Client: The target is small ribosomal subunit protein bS6 from an Omnitrophica bacterium: MKKYEGMFIIKADLAKEGLEKTATQVQDIIKKQDGSLDNIKEWGKQKLAYPIKKHKEGVYYLIDFHIDTTAIAKIRRSFSLNESILRVLITEQA

The starting nanobody, numbered sequentially, is: QVKLQQSGGGLVQPGGSLRLSCAASESILAEDILGWYRQAPGNQRELVATIFGGGSTKYADSVKGRFTISRDNAKNTVYLQMNNLEPGDTAVYYCNLYLISSDDHLSRYWGQGTQVTVSS

Structure prediction before any mutation:
Amino acid sequence: MKKYEGMFIIKADLAKEGLEKTATQVQDIIKKQDGSLDNIKEWGKQKLAYPIKKHKEGVYYLIDFHIDTTAIAKIRRSFSLNESILRVLITEQA
Amino acid sequence: QVKLQQSGGGLVQPGGSLRLSCAASESILAEDILGWYRQAPGNQRELVATIFGGGSTKYADSVKGRFTISRDNAKNTVYLQMNNLEPGDTAVYYCNLYLISSDDHLSRYWGQGTQVTVSS
Repeated sequence: MKKYEGMFIIKADLAKEGLEKTATQVQDIIKKQDGSLDNIKEWGKQKLAYPIKKHKEGVYYLIDFHIDTTAIAKIRRSFSLNESILRVLITEQA
Repeated sequence: QVKLQQSGGGLVQPGGSLRLSCAASESILAEDILGWYRQAPGNQRELVATIFGGGSTKYADSVKGRFTISRDNAKNTVYLQMNNLEPGDTAVYYCNLYLISSDDHLSRYWGQGTQVTVSS
């Protein structure tokens, strides 16, 4: 188990329920791989430096979590299948 | 490896102003995210301000209207203008860089910290 930080950029044109559903789906994907959630920060809707999938804005979530390093590739694949997620950036924390 | 070099801290009276600077040793790209955090003795490090690649900014409630974050990508530098300083702003301030590389790799770098002291 190692510590990670994930930055999730979600489509900004979703209704409030869609944003909450997507945030819950992200958390569930981590938990399904026996990950534990340490902290969740909501940075809100922000303009992007360049469009991602033709979206000019995104809703930023930052999640600190612990998970087995071997699970990272699995969760990245699961996140990539979610059409509401524009971008996922993950870094290992010391 | 990016190195973040901070400057601009010090001792100031309540109501005063300071400008913090943080220069990166490598180029900052437009999509990179920069921020300022602070840590007072006995407390956890807390977010003060963030500036996103698109120019959006986010501030802690305790500093809204008093602090302004800005970036100069040509100089690889982020700034924090702090006005109307209060004793509660006393802390070590850290700049932070989220470096976003092509392949969706994220790296996080911290500056060395600079002391800001607001005392009557």

Consultant: Every structure and binding outcome here is computed, not measured.

Client: The first trial is S56A in CDR2, where the serine hydrogen-bonds to target Gln46 and the Lys47 backbone. What is the expected outcome?

Consultant: Binding is likely impaired. Alanine only grazes Gln46, and the missing hydroxyl probably explains the loss.

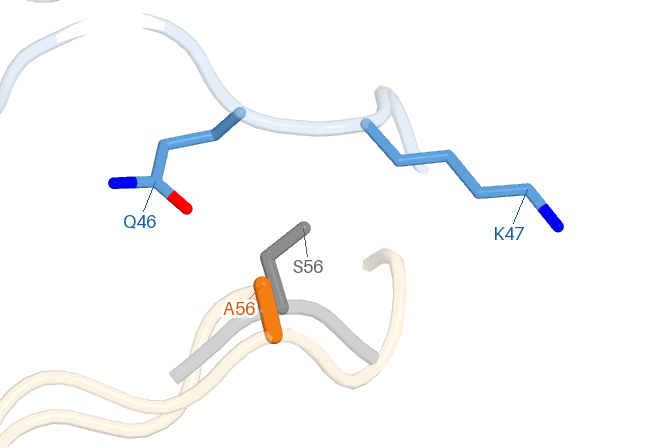
S56A beside target Gln46 and Lys47, with the old side chain gray, the new one orange and target residues blue. Only one of the repeated predictions is pictured each time, with dashes for its possible hydrogen bonds; only those that persist from model to model count as bonds in the text.

Client: Does F52T favour binding? This CDR2 phenylalanine rests against target Trp43, Gln46 and Tyr60.

Consultant: It is predicted to disfavour binding strongly, and no reliable pose emerges. Threonine is probably too small to cover that aromatic patch.

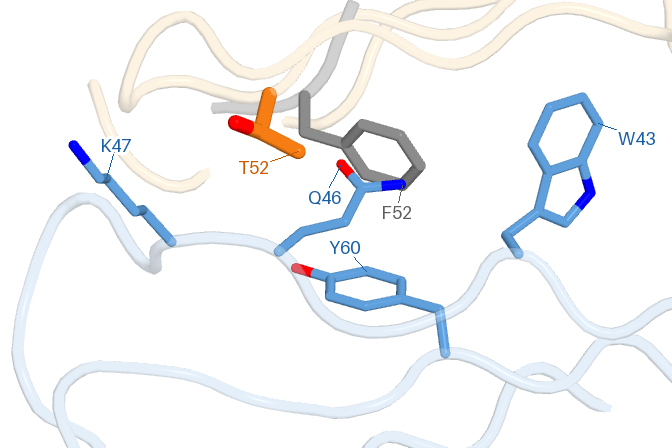
F52T with target Trp43, Gln46 and Tyr60.

Client: Do F52L and D104S make the binder stickier? Besides Phe52, they replace a CDR3 aspartate that salt-bridges target Arg87 and touches Leu89.

Consultant: No, likely far less sticky, with no dependable pose. Losing either the ring or the charge could be responsible.

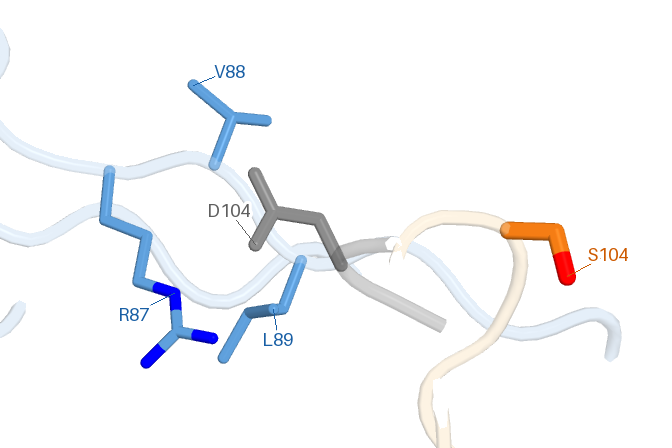
D104S, laid onto the earlier pose, near target Arg87 and Leu89.

Client: What is expected of I100L with R108K, both in CDR3? Ile100 contacts target Leu89, and Arg108 salt-bridges target Glu5.

Consultant: Binding likely improves, making this the running best. Leu100 reaches target Met7 as well as Leu89, and Lys108 keeps the salt bridge. Binder Ile33 gains target Trp43 and Tyr60, and the Ser101 backbone bonds to target Arg87, though binder Asp104 leaves Leu89. Leucine may fit the hydrophobic strand surface better, but neither substitution is tested alone.

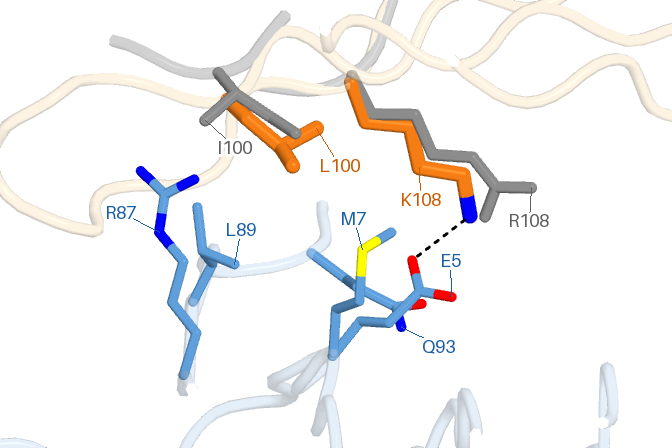
I100L and R108K with target Glu5, Met7 and Leu89.

Client: Do E31D, F52Y, Y98D and S107L together favour binding? Glu31 in CDR1 salt-bridges target Arg87 and both touches and hydrogen-bonds Tyr50. Tyr98 in CDR3 bonds to target Glu5 and lies against Met7 and Trp43. Phe52 covers the aromatic patch, and Ser107 skims target Thr91.

Consultant: They are predicted to disfavour it heavily, leaving no trustworthy pose. Aspartate near target Glu5 could be repelled, though any of the substitutions may contribute.

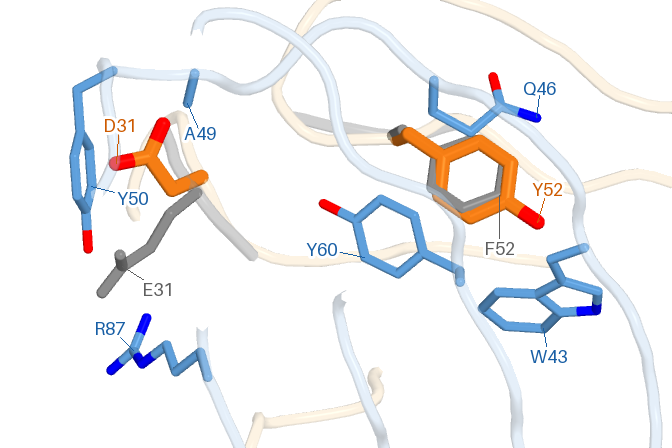
E31D and F52Y, laid onto the earlier pose, near target Trp43, Tyr50, Tyr60 and Arg87.

Client: Is E31L, replacing that glutamate between target Tyr50 and Arg87, likely to be stickier?

Consultant: No, likely less sticky. Leucine still leans on Tyr50 but forms neither the hydrogen bond nor the salt bridge, suggesting that packing alone is insufficient here.

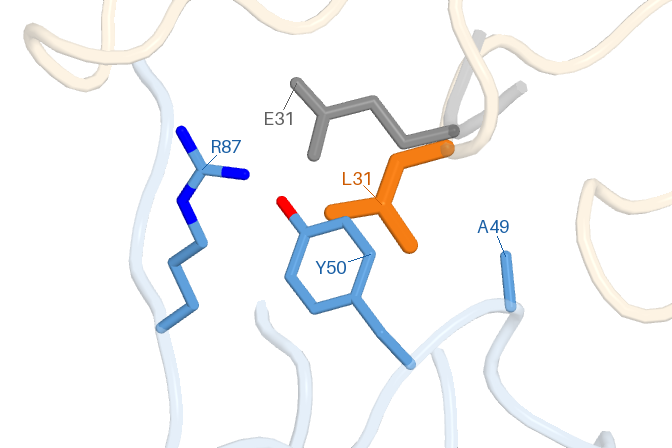
E31L with target Tyr50 and Arg87.

Client: How should G53I compare with the running best? This CDR2 glycine only brushes target Ala49.

Consultant: Binding is likely much impaired. Isoleucine contacts target Lys47 and Ala49, but the binder shifts and its Glu31 loses target Tyr50 and Arg87. The original pose probably has no room for this side chain.

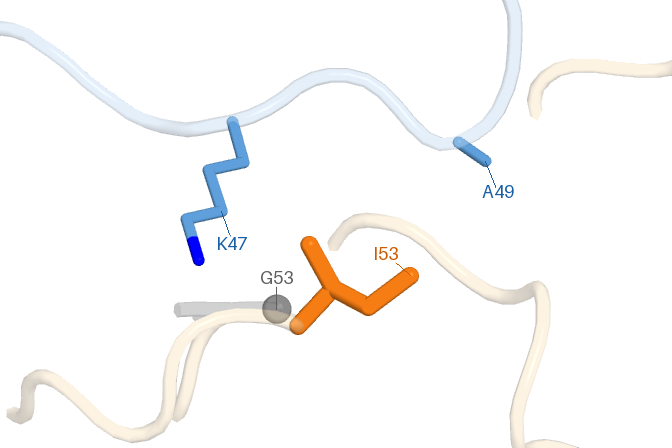
G53I near target Lys47 and Ala49, with the old binder laid onto the new pose.

Client: Does E31M favour binding? Again, the glutamate engages target Tyr50 and Arg87.

Consultant: The prediction is strongly unfavourable. Methionine merely grazes target Ala49, the pose moves, and binder Ser56 loses its bond to target Lys47. As with leucine, the missing charge probably matters, though why methionine costs more is unclear.

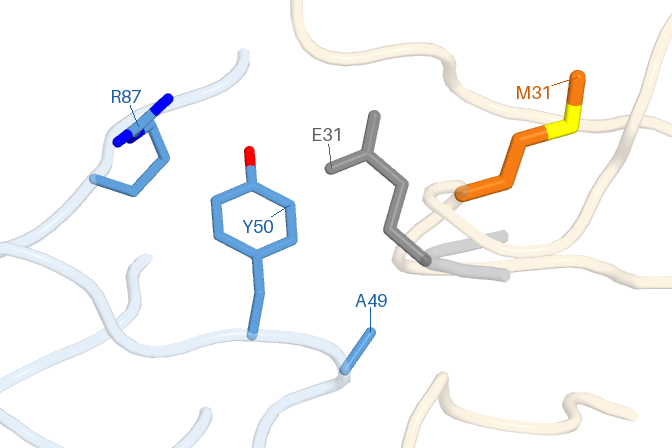
E31M with target Ala49, Tyr50 and Arg87.

Client: Does K58L make it stickier? This CDR2 lysine lies against target Trp43.

Consultant: Yes, likely stickier, and it joins the running best. Leucine keeps the same contact, plausibly offering the indole ring a nonpolar partner without the cost of shielding a charge from water.

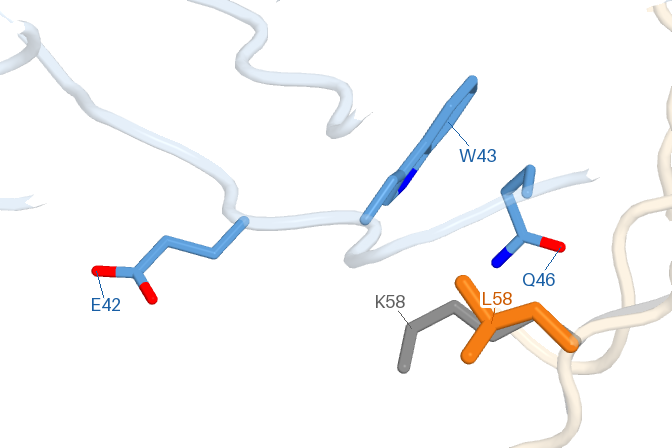
K58L with target Glu42, Trp43 and Gln46.

Client: What is expected from L29S and A30P in CDR1 with L99R and S101N in CDR3? Leu29 and Leu99 have no lasting target contact, Ala30 skims target Ala49, and Ser101 bonds to target Arg87 through its backbone.

Consultant: Binding likely improves, and all four carry forward. Pro30 rests on target Tyr50, Asn101 keeps the backbone bond, and Ser29 and Arg99 still make no stable contact. Binder Glu31 gives up its hydrogen bond to Tyr50, and Ile33 leaves target Trp43. Proline may add packing and stiffen the loop, but the credit cannot be divided.

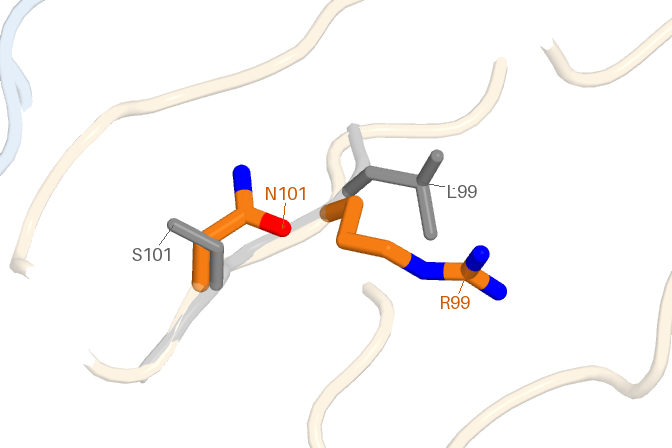
S101N and L99R, with no target residue close enough to be drawn.

Client: Do E31W, Y98R, L100E and H105Q favour binding? Glu31 contacts target Tyr50 and Arg87; Tyr98 meets Glu5, Met7, Trp43 and Leu62; Leu100 covers Met7 and Leu89. His105 in CDR3 bonds to the target's Ile90 backbone and touches Thr91.

Consultant: They are predicted to disfavour it sharply. Arg98 and Glu100 form salt bridges to target Glu5 and Arg87 respectively, but both abandon Met7. Trp31 lies on target Ala49 and Tyr50 without a salt bridge, and Gln105 makes only glancing contact. The new charge pairs apparently cannot repay these losses.

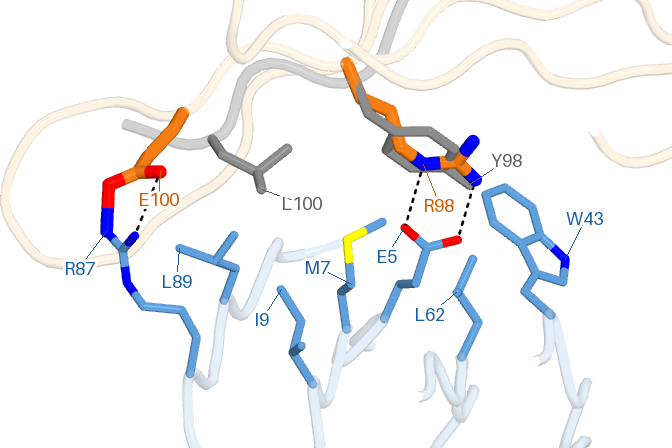
Y98R and L100E with target Glu5, Met7, Trp43, Arg87 and Leu89.

Client: Are P30F, Y98L, L100D and D104T likely to be stickier? Pro30 sits on target Tyr50, and Tyr98 and Leu100 share Met7. Asp104 salt-bridges target Arg87 and makes backbone bonds to Arg76 and Ile90.

Consultant: No, likely far less sticky. Phe30 leaves Tyr50, Leu98 retains only target Trp43, and Asp100 trades Met7 for a salt bridge to Arg87. Thr104 keeps the backbone bonds but loses its bridge, as does binder Glu31. Uncovering Met7 is again a plausible contributor.

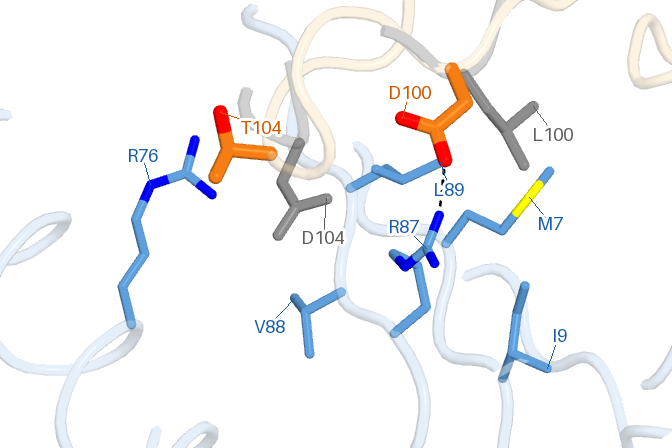
D104T and L100D with target Met7, Arg76, Arg87 and Leu89.

Client: What is the outlook for L106S? This CDR3 leucine contacts target Met7, Leu89, Ile90 and Thr91, with backbone bonds to the last two.

Consultant: Binding is likely impaired. Serine holds no stable contact, and binder Leu100 slips off Met7, although Asp104 gains a salt bridge to target Arg76. The leucine side chain probably seats the backbone against the target strand.

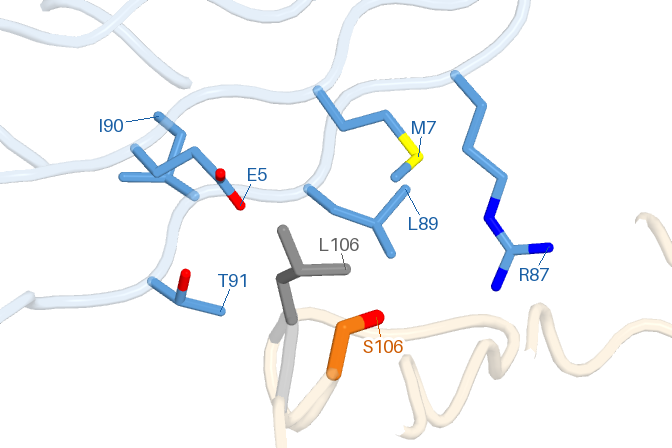
L106S with target Met7, Leu89, Ile90 and Thr91.

Client: Do F52Y, L58G, L100S and S102I favour binding? Phe52 and Leu58 both touch target Trp43, Leu100 covers Met7 and Leu89, and Ser102 in CDR3 brushes Arg87.

Consultant: They are predicted to disfavour it greatly, and no convincing pose appears. Removing both leucines probably strips away important packing, so the tyrosine cannot be judged separately.

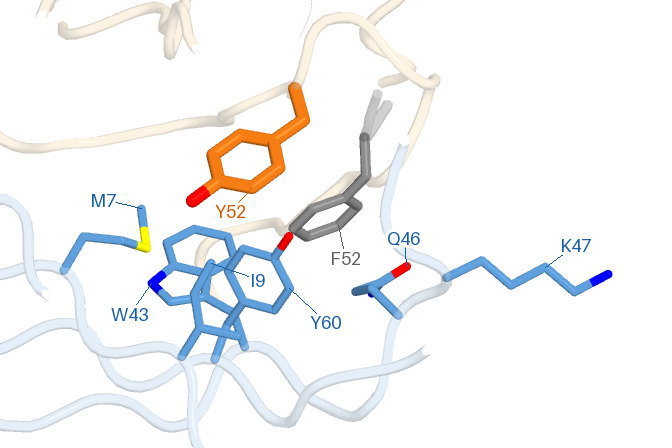
F52Y with target Trp43, Gln46 and Tyr60.

Client: Does L100Y alone, at that site on target Met7 and Leu89, make it stickier?

Consultant: No, likely much less sticky. Tyrosine keeps both contacts and adds target Arg87, but binder Glu31 loses its salt bridge, Ile33 loses target Tyr60, and Leu106 loses its backbone bond to target Ile90. The larger ring seems to disturb its neighbours.

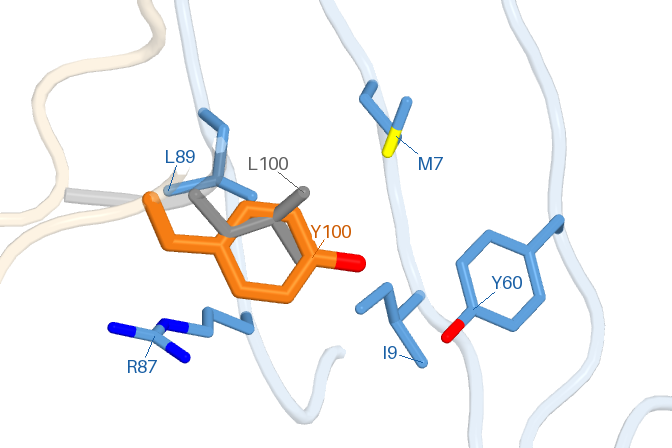
L100Y with target Met7, Arg87 and Leu89.

Client: How is I33N expected to fare? This CDR1 isoleucine nestles against target Met7 and Tyr60.

Consultant: Binding is likely severely impaired. Asparagine hardly reaches either, and binder Tyr98 loses target Trp43. A polar amide probably suits this hydrophobic spot poorly.

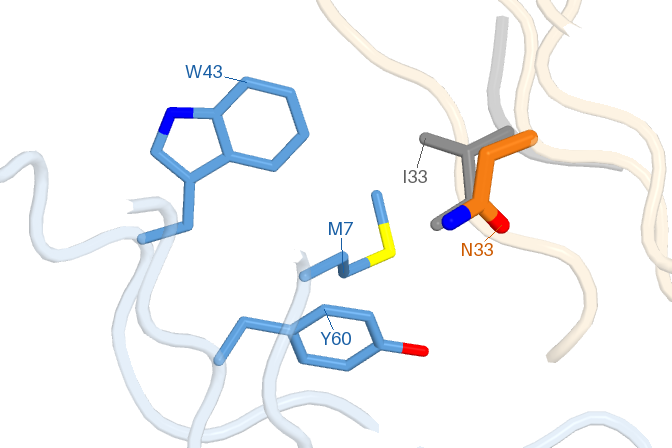
I33N with target Met7, Trp43 and Tyr60.

Client: Do F52L and S56D favour binding? Phe52 spans target Trp43, Gln46 and Tyr60, while Ser56 bonds to Gln46 and Lys47.

Consultant: The prediction is strongly against them. Leu52 misses Tyr60, Asp56 finds no steady partner, and the pose shifts, pulling binder Pro30 and Glu31 off target Tyr50. Both substitutions may loosen the hold of CDR2.

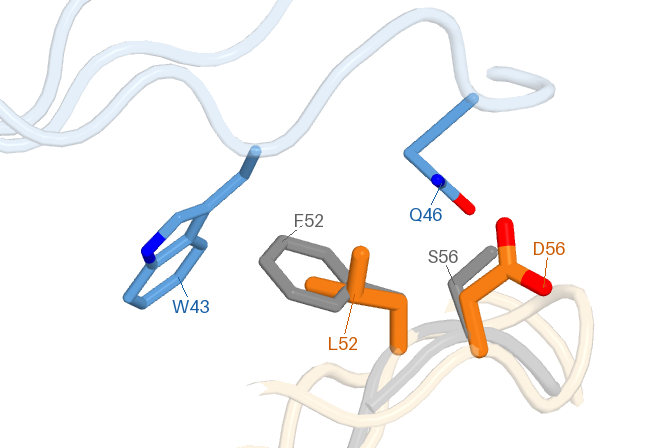
F52L and S56D near target Trp43 and Gln46, with the old binder laid onto the new pose.

Client: Are I33Q, T50H, G54L and H105N likely to be stickier? Ile33 touches target Met7 and Tyr60, and His105 engages Ile90 and Thr91. In CDR2, Thr50 meets target Trp43, and Gly54 skims Lys47, Leu48 and Ala49.

Consultant: No, likely far less sticky. Gln33 hydrogen-bonds to Tyr60 but loses Met7, His50 stays on Trp43, Leu54 presses on Lys47 and Ala49, and Asn105 disengages. Binder Glu31 also loses its salt bridge. The polar residue at 33 is a suspect, given I33N, but is not isolated here.

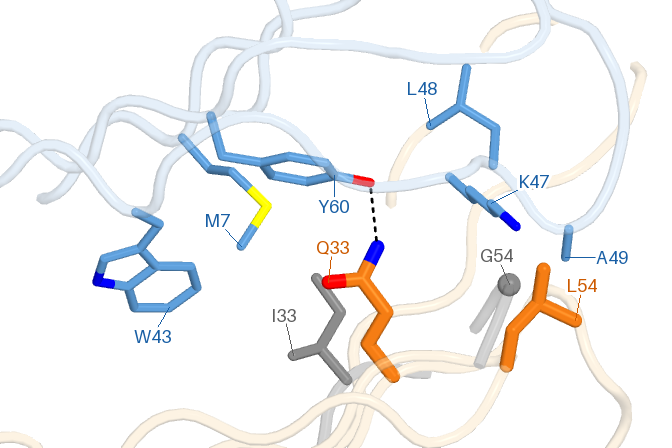
I33Q and G54L with target Met7, Lys47, Ala49 and Tyr60.

Client: What is expected from P30F, F52E, G54E and K108Y? Pro30 touches target Tyr50, Phe52 covers the aromatic patch, Gly54 grazes the stretch around target Leu48, and Lys108 pairs with target Glu5.

Consultant: Binding is likely greatly impaired, with no reliable pose. Placing a charge on the aromatic patch and removing the Glu5 salt bridge are both plausible causes.

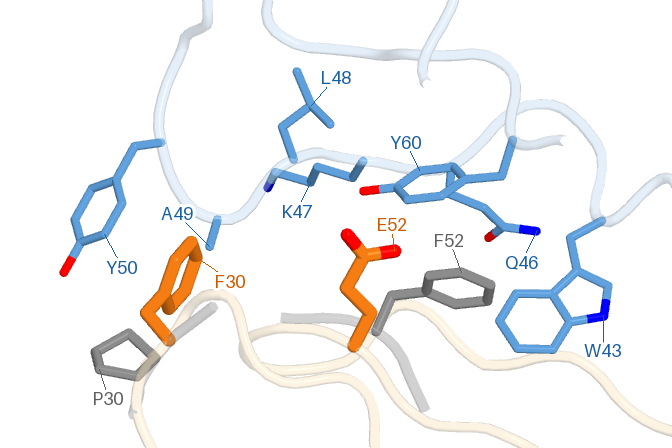
F52E and P30F, laid onto the earlier pose, near target Trp43, Tyr50 and Tyr60.

Client: Which design is best overall?

Consultant: The one carrying L29S, A30P, K58L, L99R, I100L, S101N and R108K. It has a confidently modelled interface and is predicted to bind far better than the start: QVKLQQSGGGLVQPGGSLRLSCAASESISPEDILGWYRQAPGNQRELVATIFGGGSTLYADSVKGRFTISRDNAKNTVYLQMNNLEPGDTAVYYCNLYRLNSDDHLSKYWGQGTQVTVSS

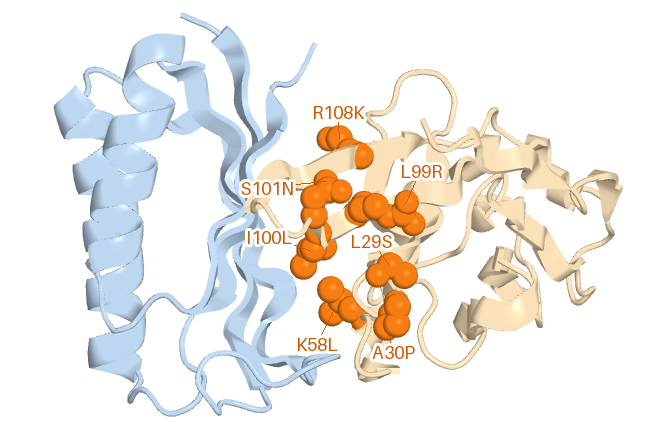
The final complex, with the target pale blue, the binder pale orange and side chains that differ from the start as orange spheres.

Client: What does this target want from a binder?

Consultant: The predictions favour close hydrophobic cover of its strands. Binder Ile33, Leu100 and Leu106 surround target Met7, with the leucines also covering Leu89. Phe52 and Leu58 lie on target Trp43, as does Tyr98, whose hydroxyl can bond to target Glu5, though that tyrosine is never changed alone.

Around this core, they favour a small hydroxyl at binder position 56 for target Gln46 and Lys47, glutamate at 31 for target Arg87, and glycine at 53. The best design also pairs its Asp104 with target Arg87 and its Lys108 with target Glu5, rests Pro30 on target Tyr50, and bonds the CDR3 backbone to target Ile90 and Thr91.

They argue against polar replacements for the core aliphatic residues, shrinking Phe52, bulk at 53, tyrosine at 100, and new salt bridges gained at the expense of hydrophobic packing.